The starting design is a 70-residue minibinder that lays its second and third helices against a bacterial carrier domain-containing protein.

Target sequence: MEKSEIKTKIIDMLNNLFPDFGVDTDILEFVDLIDDLGMDSMIFISIVIEVESTFDITVPDEMLLMENFRNVDEIIKIVENEINCKSAVKTNRG

Starting binder: SAMPPMVLRMIEEGRPHKEVGAALIEAFAEEDEETKPMIRRVVREFVKTVRRDRRRAAAAGGGGAAAANN

Predicted complex (target, then binder):
């Protein structure tokens, strides 16, 4: 899965999760989700749920802190690492 | 501190998600290397709980009749 597709899916889910903003997707890419948009723990948990469901991955326990979901780039890194690891496992089926 | 184990207990008791979420924010504010492992565990358990509750709500979602007529 391409990084640009991952980013698009993440931005789309964030746009749905932040209440009452109708935030432009271009803005979401550049903001601090905690300090600028007021991400609370419920939004954080929702992001984890949607990421795991949308990409069919499990976020490593060591990454389950809000600091690792602070912005779009951090979330993309988590998803890419897990997708690449999972894809390697599937291709080894032989 | 004692915040992360307390949040885990709140999850196990089925406390409202907003109450658990508020307590979790307090645990994040006091986060250090000693509390991080429990915080991560709490986050994982809360994810499981919220996911389960959403699936149950979705399964009951055909019951839009929950728009209380009584």
């Amino acid at each position: 899965m391409e990084k640009s597709e991952i980013k698009t899916k993440i931005i789309d889910m964030l746009n749905n999760l932040f209440p009452d903003f109708g935030v432009d997707t271009d803005i979401l890419e550049f903001v601090d989700l905690i300090d600028d948009l007021g991400m609370d723990s419920m939004i954080f948990i929702s992001i984890v749920i949607e990421v795991e469901s949308t990409f069919d991955i499990t976020v490593p326990d060591e990454m389950l802190l809000m600091e690792n979901f602070r912005n779009v780039d951090e979330i993309i890194k988590i998803v890419e690492n897990e997708i690449n690891c999972k894809s390697a496992v599937k291709t080894n089926r032989g | 501190s004692a915040m992360p184990p307390m949040v885990l207990r709140m999850i196990e008791e089925g406390r409202p998600h907003k109450e658990v979420g508020a307590a979790l924010i307090e645990a994040f504010a006091e986060e250090d290397e000693e509390t991080k492992p429990m915080i991560r565990r709490v986050v994982r358990e809360f994810v499981k709980t919220v996911r389960r509750d959403r699936r149950r709500a979705a399964a009951a979602g055909g019951g839009g009749a929950a728009a209380a007529n009584n």

The binder's Phe28, Val43, Phe46, Val47 and Val50 cover a hydrophobic patch that includes target Met42, Phe44, Ile45, Val48, Ile49 and Leu64, with polar contacts around the edges. All structures and binding changes here are computed, not measured. Each variant mutates the template, the best binder design so far, and is compared with it.

## Variant 1: Arg44Ile

Binder Arg44 forms salt bridges with target Glu52 and Asp61, hydrogen-bonds to the Val59 backbone and touches Leu64. The predicted verdict on Arg44Ile: binding is much worse. No reliable pose emerges, probably because isoleucine has neither the reach nor the charge to serve those acids.

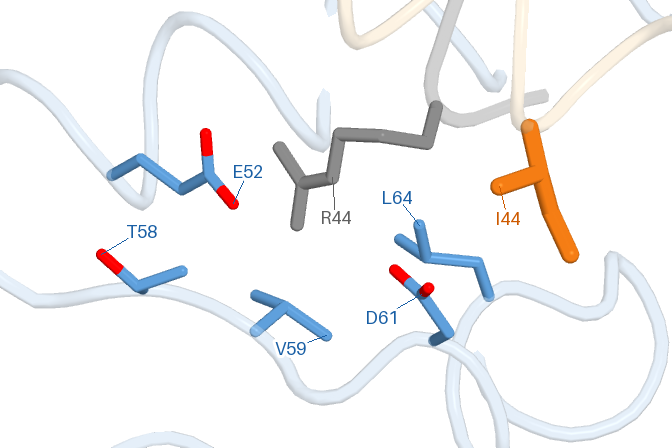
Arg44Ile near target Glu52, Val59 and Asp61, with the old side chain gray, the new one orange and target residues blue. Only one of the repeated predictions is pictured each time, with dashes for its possible hydrogen bonds; the text goes by what most predictions agree on, which may be fewer bonds.

## Variant 2: Leu24Phe

Binder Leu24 rests against target Ser41. The Leu24Phe change is predicted to hurt binding badly. The binder finds no convincing placement, which suggests too little room for a ring.

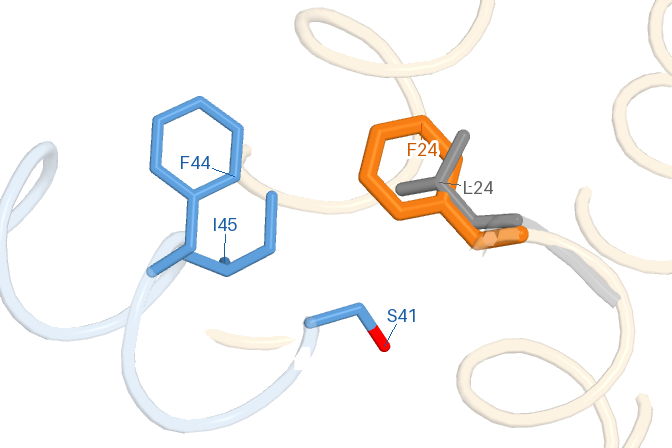
Leu24Phe, overlaid on the earlier pose, near target Ser41, Phe44 and Ile45.

## Variant 3: Val43Leu

Binder Val43 nestles against target Phe44 and Leu64. In this binder, Val43Leu sharply reduces predicted binding. The pose becomes uncertain, so even one extra carbon may overfill this spot.

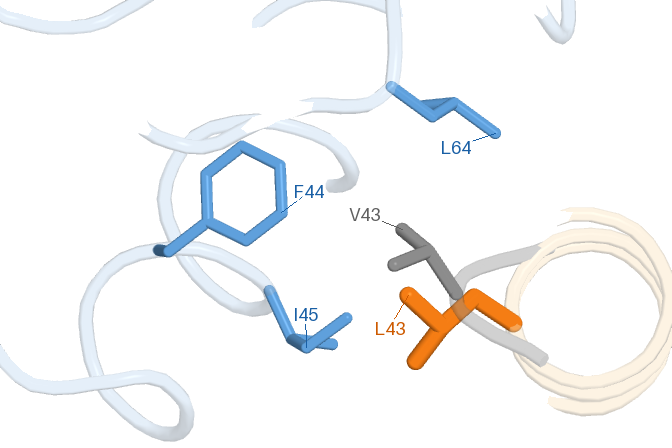
Val43Leu near target Phe44, Ile45 and Leu64.

## Variant 4: Leu24Ser

Binder Leu24, the neighbor of target Ser41, now becomes small and polar. The Leu24Ser variant looks like a far worse binder than the template in the prediction. With no dependable pose, one can only infer that leucine's nonpolar bulk is missed.

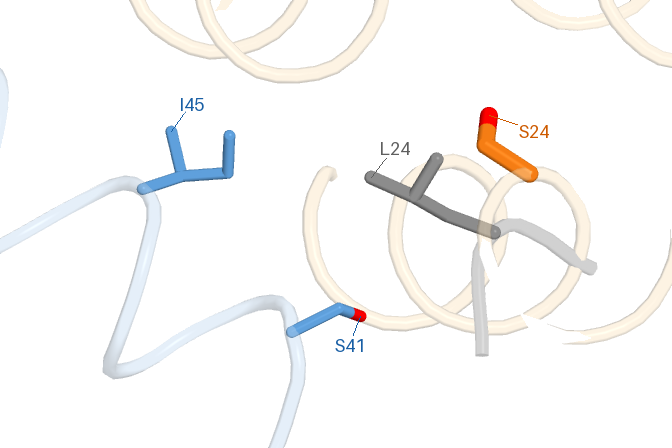
Leu24Ser, overlaid on the earlier pose, near target Ser41 and Ile45.

## Variant 5: Ile25His

Binder Ile25 only grazes target Asp40 and Ser41. With Ile25His, the modelled association seems to improve greatly. The histidine lies against target Asp40, and a backbone hydrogen bond to Ser41 forms here as the one from binder Gly21 disappears. A polar residue plausibly suits this polar edge better. This becomes the template.

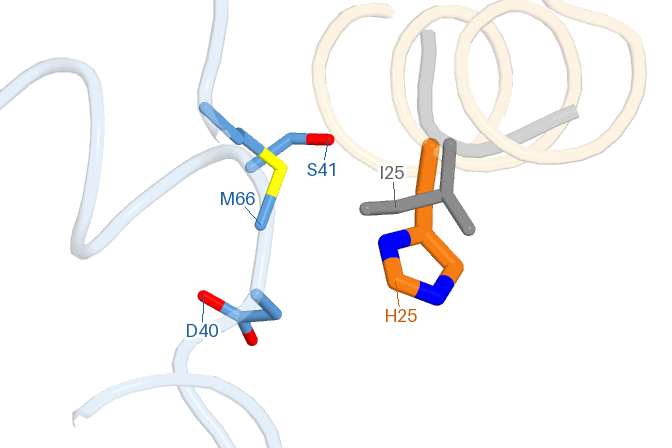
Ile25His near target Asp40, Ser41 and Met66.

## Variant 6: Pro5Leu + Asp32Asn

Neither binder Pro5, in the first helix, nor Asp32, in a loop, has a lasting target contact. The computed verdict: binding improves. The new residues also stay off the target, while the backbone bond to target Ser41 returns to binder Gly21. The contacts don't explain the gain, and both mutations carry forward.

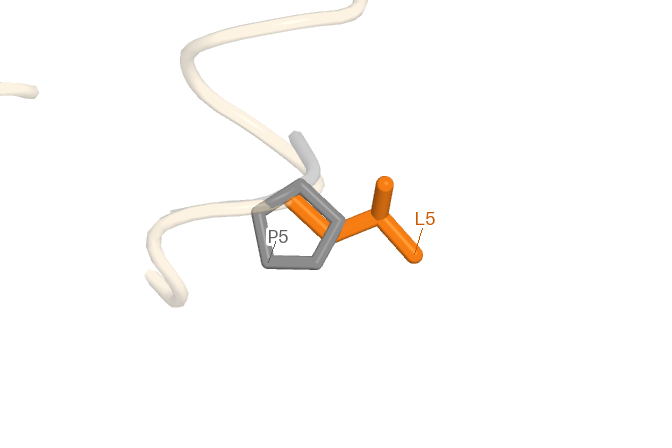
Pro5Leu, with no target residue close enough to draw.

## Variant 7: His25Asp + Arg56Ala

Binder His25 leans on target Asp40, while Arg56 makes no stable contact. The change is predicted to hurt binding severely. No trustworthy pose remains. Repulsion from target Asp40 is conceivable, but the two mutations cannot be separated.

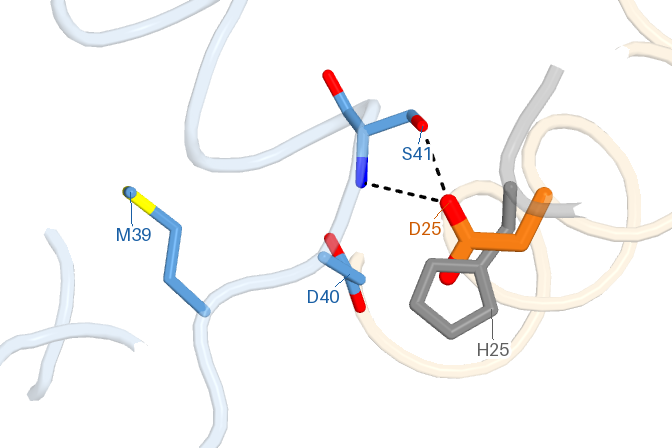
His25Asp near target Met39, Asp40 and Ser41.

## Variant 8: Phe28Trp + Val43Leu

Binder Phe28 touches target Ser41, Phe44, Leu65 and Met66, and Val43 meets Phe44 and Leu64. Together, these mutations strongly reduce predicted binding. The pose is again unresolved. Val43Leu was already damaging alone, so this says little about tryptophan.

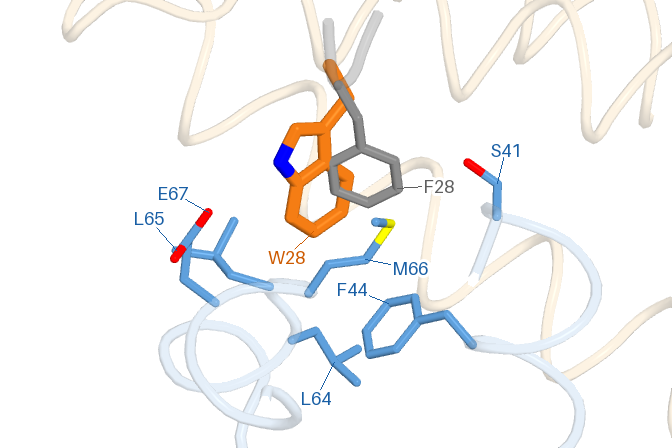
Phe28Trp near target Phe44, Leu65 and Met66.

## Variant 9: His25Asp + Glu31Met + Arg56Glu

Binder His25 contacts target Asp40, Glu31 brushes Leu65 and Glu67, and Arg56 has no regular partner. This variant is predicted to be a better binder than the template.

Binder Asp25 hydrogen-bonds to both the side chain and backbone of target Ser41, which may outweigh its closeness to the negative Asp40. Met31 only skims target Leu65 but removes a negative charge near Glu67, and Glu56 stays unengaged. Since Asp25 also appeared in variant 7, its companions evidently matter. All three mutations join the template.

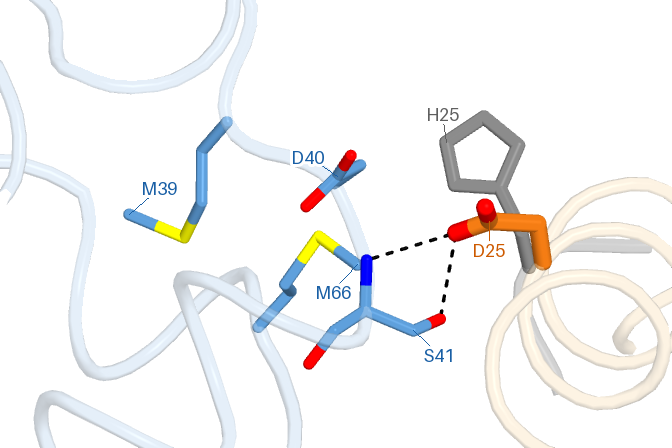
His25Asp near target Asp40, Ser41 and Met66.

## Variant 10: Arg44Pro + Val47Asn + Arg54Tyr

Binder Arg44 pairs with target Glu52 and Asp61, Val47 covers Ile45 and Val48, and Arg54 just reaches Ile49. The modelled association seems to deteriorate steeply. Tyr54 gains a hydrogen bond to target Glu50, but Asn47 loses Val48 and Pro44 gives up the salt bridges. Proline may also distort the helix.

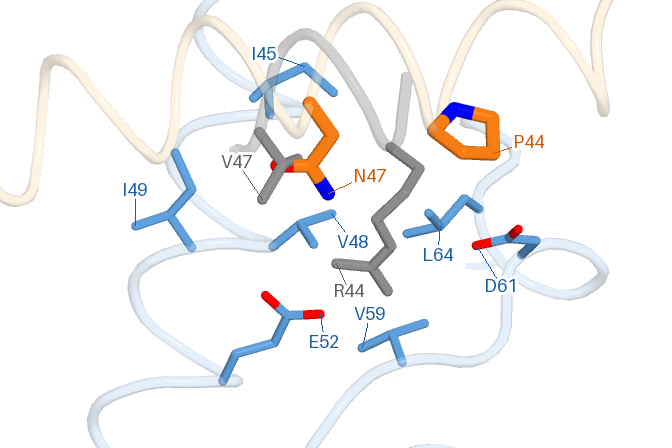
Arg44Pro and Val47Asn near target Ile45, Val48, Glu52 and Asp61.

## Variant 11: Asp25Asn + Val47Gln + Arg54Glu

Binder Asp25 bonds to target Ser41, Val47 sits on Ile45 and Val48, and Arg54 grazes Ile49. The predicted verdict: binding worsens. Asn25 keeps hydrogen bonds to target Ser41, Gln47 adds one to Glu52, and Glu54 stays peripheral. Possible costs are a polar amide on the hydrophobic patch and another acid facing an acidic target.

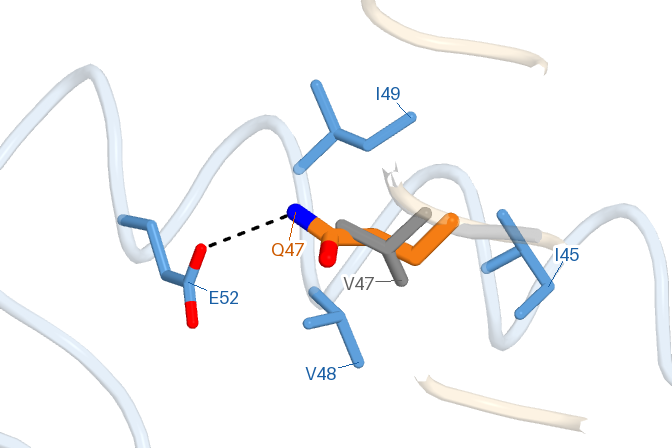
Val47Gln near target Ile45, Val48, Ile49 and Glu52.

## Variant 12: Leu24Phe + Phe28Tyr + Arg54Met

Binder Leu24 meets target Ser41, Phe28 spans Phe44, Leu65 and Met66, and Arg54 skims Ile49. The change is expected to hurt binding heavily. Phe24 reaches target Met66 and Met54 settles on Ile49. Tyr28 hydrogen-bonds to the Met66 backbone but leaves Phe44 and Leu65. That lost packing may contribute, though Leu24Phe was harmful alone.

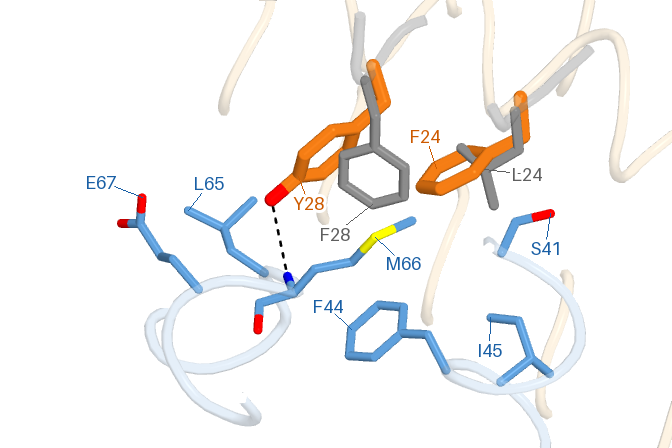
Phe28Tyr and Leu24Phe near target Ser41, Phe44, Leu65 and Met66.

## Variant 13: His17Leu + Arg40Leu

Binder His17 touches target Met42, and Arg40 lies along Glu62 and Leu65. In this binder, the pair greatly reduces predicted binding. No credible pose results. Losing a positive charge beside target Glu62 could matter, but either mutation may be responsible.

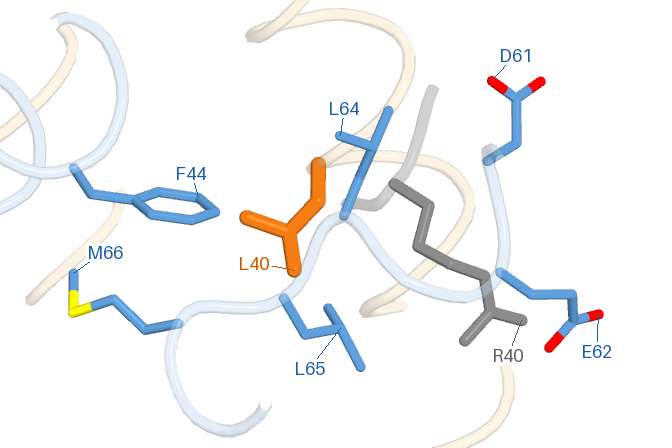
Arg40Leu, overlaid on the earlier pose, near target Asp61, Glu62 and Leu65.

## Variant 14: Leu24Tyr

Binder Leu24 still sits against target Ser41. The Leu24Tyr variant is predicted to be a much worse binder than the template. Tyrosine extends to target Met66, but neighboring binder Asp25 loses part of its hydrogen bonding to Ser41. With Phe and Ser also unfavorable, this position appears to need leucine's size and shape.

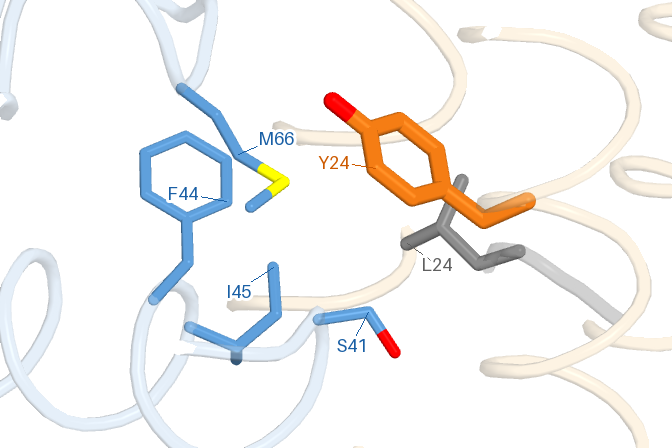
Leu24Tyr near target Ser41, Phe44 and Met66.

## Variant 15: Arg40Gln + Val50Phe + Arg54Lys

Binder Arg40 contacts target Glu62 and Leu65, Val50 covers Ile45 and Ile49, and Arg54 brushes Ile49. The computed association seems to deteriorate. Gln40 adds target Asp61 and a hydrogen bond to the Glu62 backbone, Phe50 adds Met42, and Lys54 drifts free. These contacts don't account for the decline, though the lost charge at binder position 40 might.

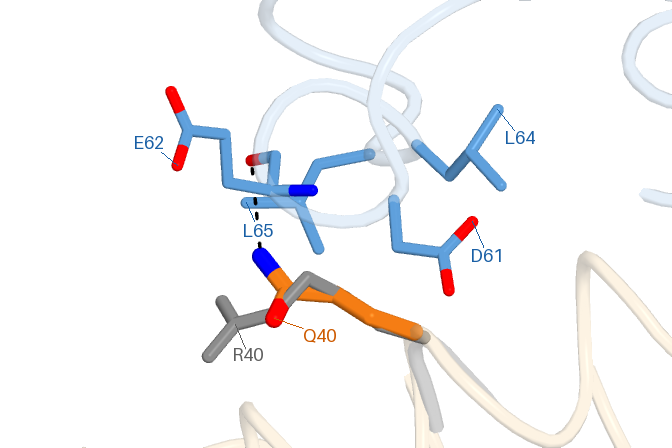
Arg40Gln near target Asp61, Glu62 and Leu65.

## Variant 16: Asp25Ser + Lys36Leu + Val43Tyr

Binder Asp25 bonds to target Ser41, Lys36 touches Leu65, and Val43 fits against Phe44 and Leu64. The predicted verdict: binding is far worse. Ser25 still bonds to target Ser41, and Leu36 keeps Leu65. Tyr43 spreads to target Ser41 and Ile45, while binder Phe28 loses Phe44. Crowding is a likely cause, consistent with Val43Leu.

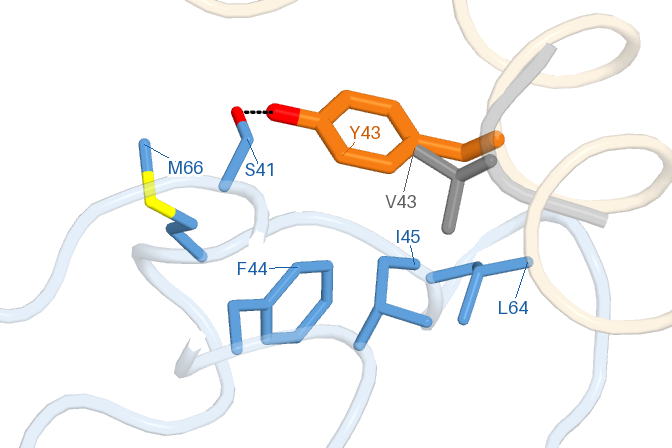
Val43Tyr near target Ser41, Phe44, Ile45 and Leu64.

## Variant 17: Asp25His

Binder Asp25 hydrogen-bonds to target Ser41, close to the like-charged Asp40. The Asp25His change hurts predicted binding. Histidine leans on target Asp40 and keeps only a backbone bond to Ser41. This single mutation shows aspartate is preferred in this template, probably for its fuller hydrogen bonding.

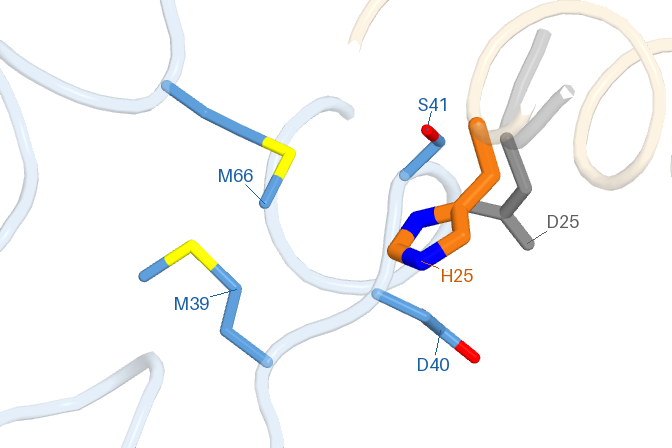
Asp25His near target Asp40, Ser41 and Met66.

## What this target wants

The best design is variant 9, carrying Pro5Leu + Ile25Asp + Glu31Met + Asp32Asn + Arg56Glu. It is predicted to bind far better than the start, with a confidently modelled interface.

Final binder: SAMPLMVLRMIEEGRPHKEVGAALDEAFAEMNEETKPMIRRVVREFVKTVRRDRREAAAAGGGGAAAANN

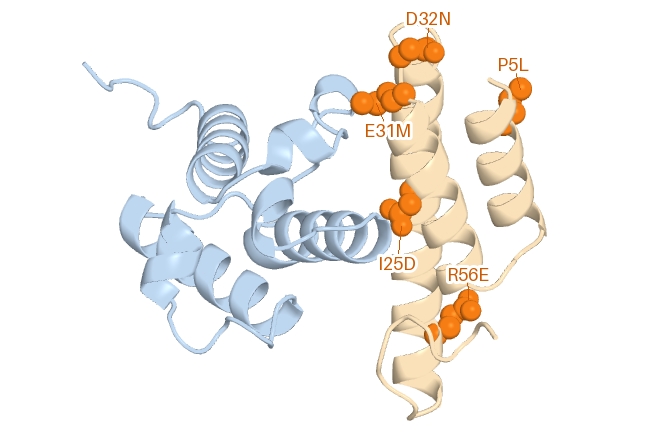
The final complex, target pale blue and binder pale orange, with side chains that differ from the start as orange spheres.

The predictions favor a closely fitted hydrophobic center: binder Phe28 and Val43 around target Phe44, and Phe46, Val47 and Val50 along Ile45 and its neighbors. Leucine suits binder position 24 and valine suits 43. The evidence at 28, 47 and 50 comes only from combined mutations, and 46 is untested.

At the edges, they favor a hydrogen-bonding residue at binder position 25 for target Ser41, with aspartate preferred alongside Met31 and Glu56. The target's acids call for arginine: binder Arg44 pairs with Glu52 and Asp61, Arg51 also reaches Glu52, and Arg40 lies beside Glu62.

They argue against enlarging binder positions 24 or 43, shrinking 24, removing the charge at 44 and, more tentatively, making 47 polar. Extra contacts alone are a poor guide, since several variants gain them while losing predicted binding.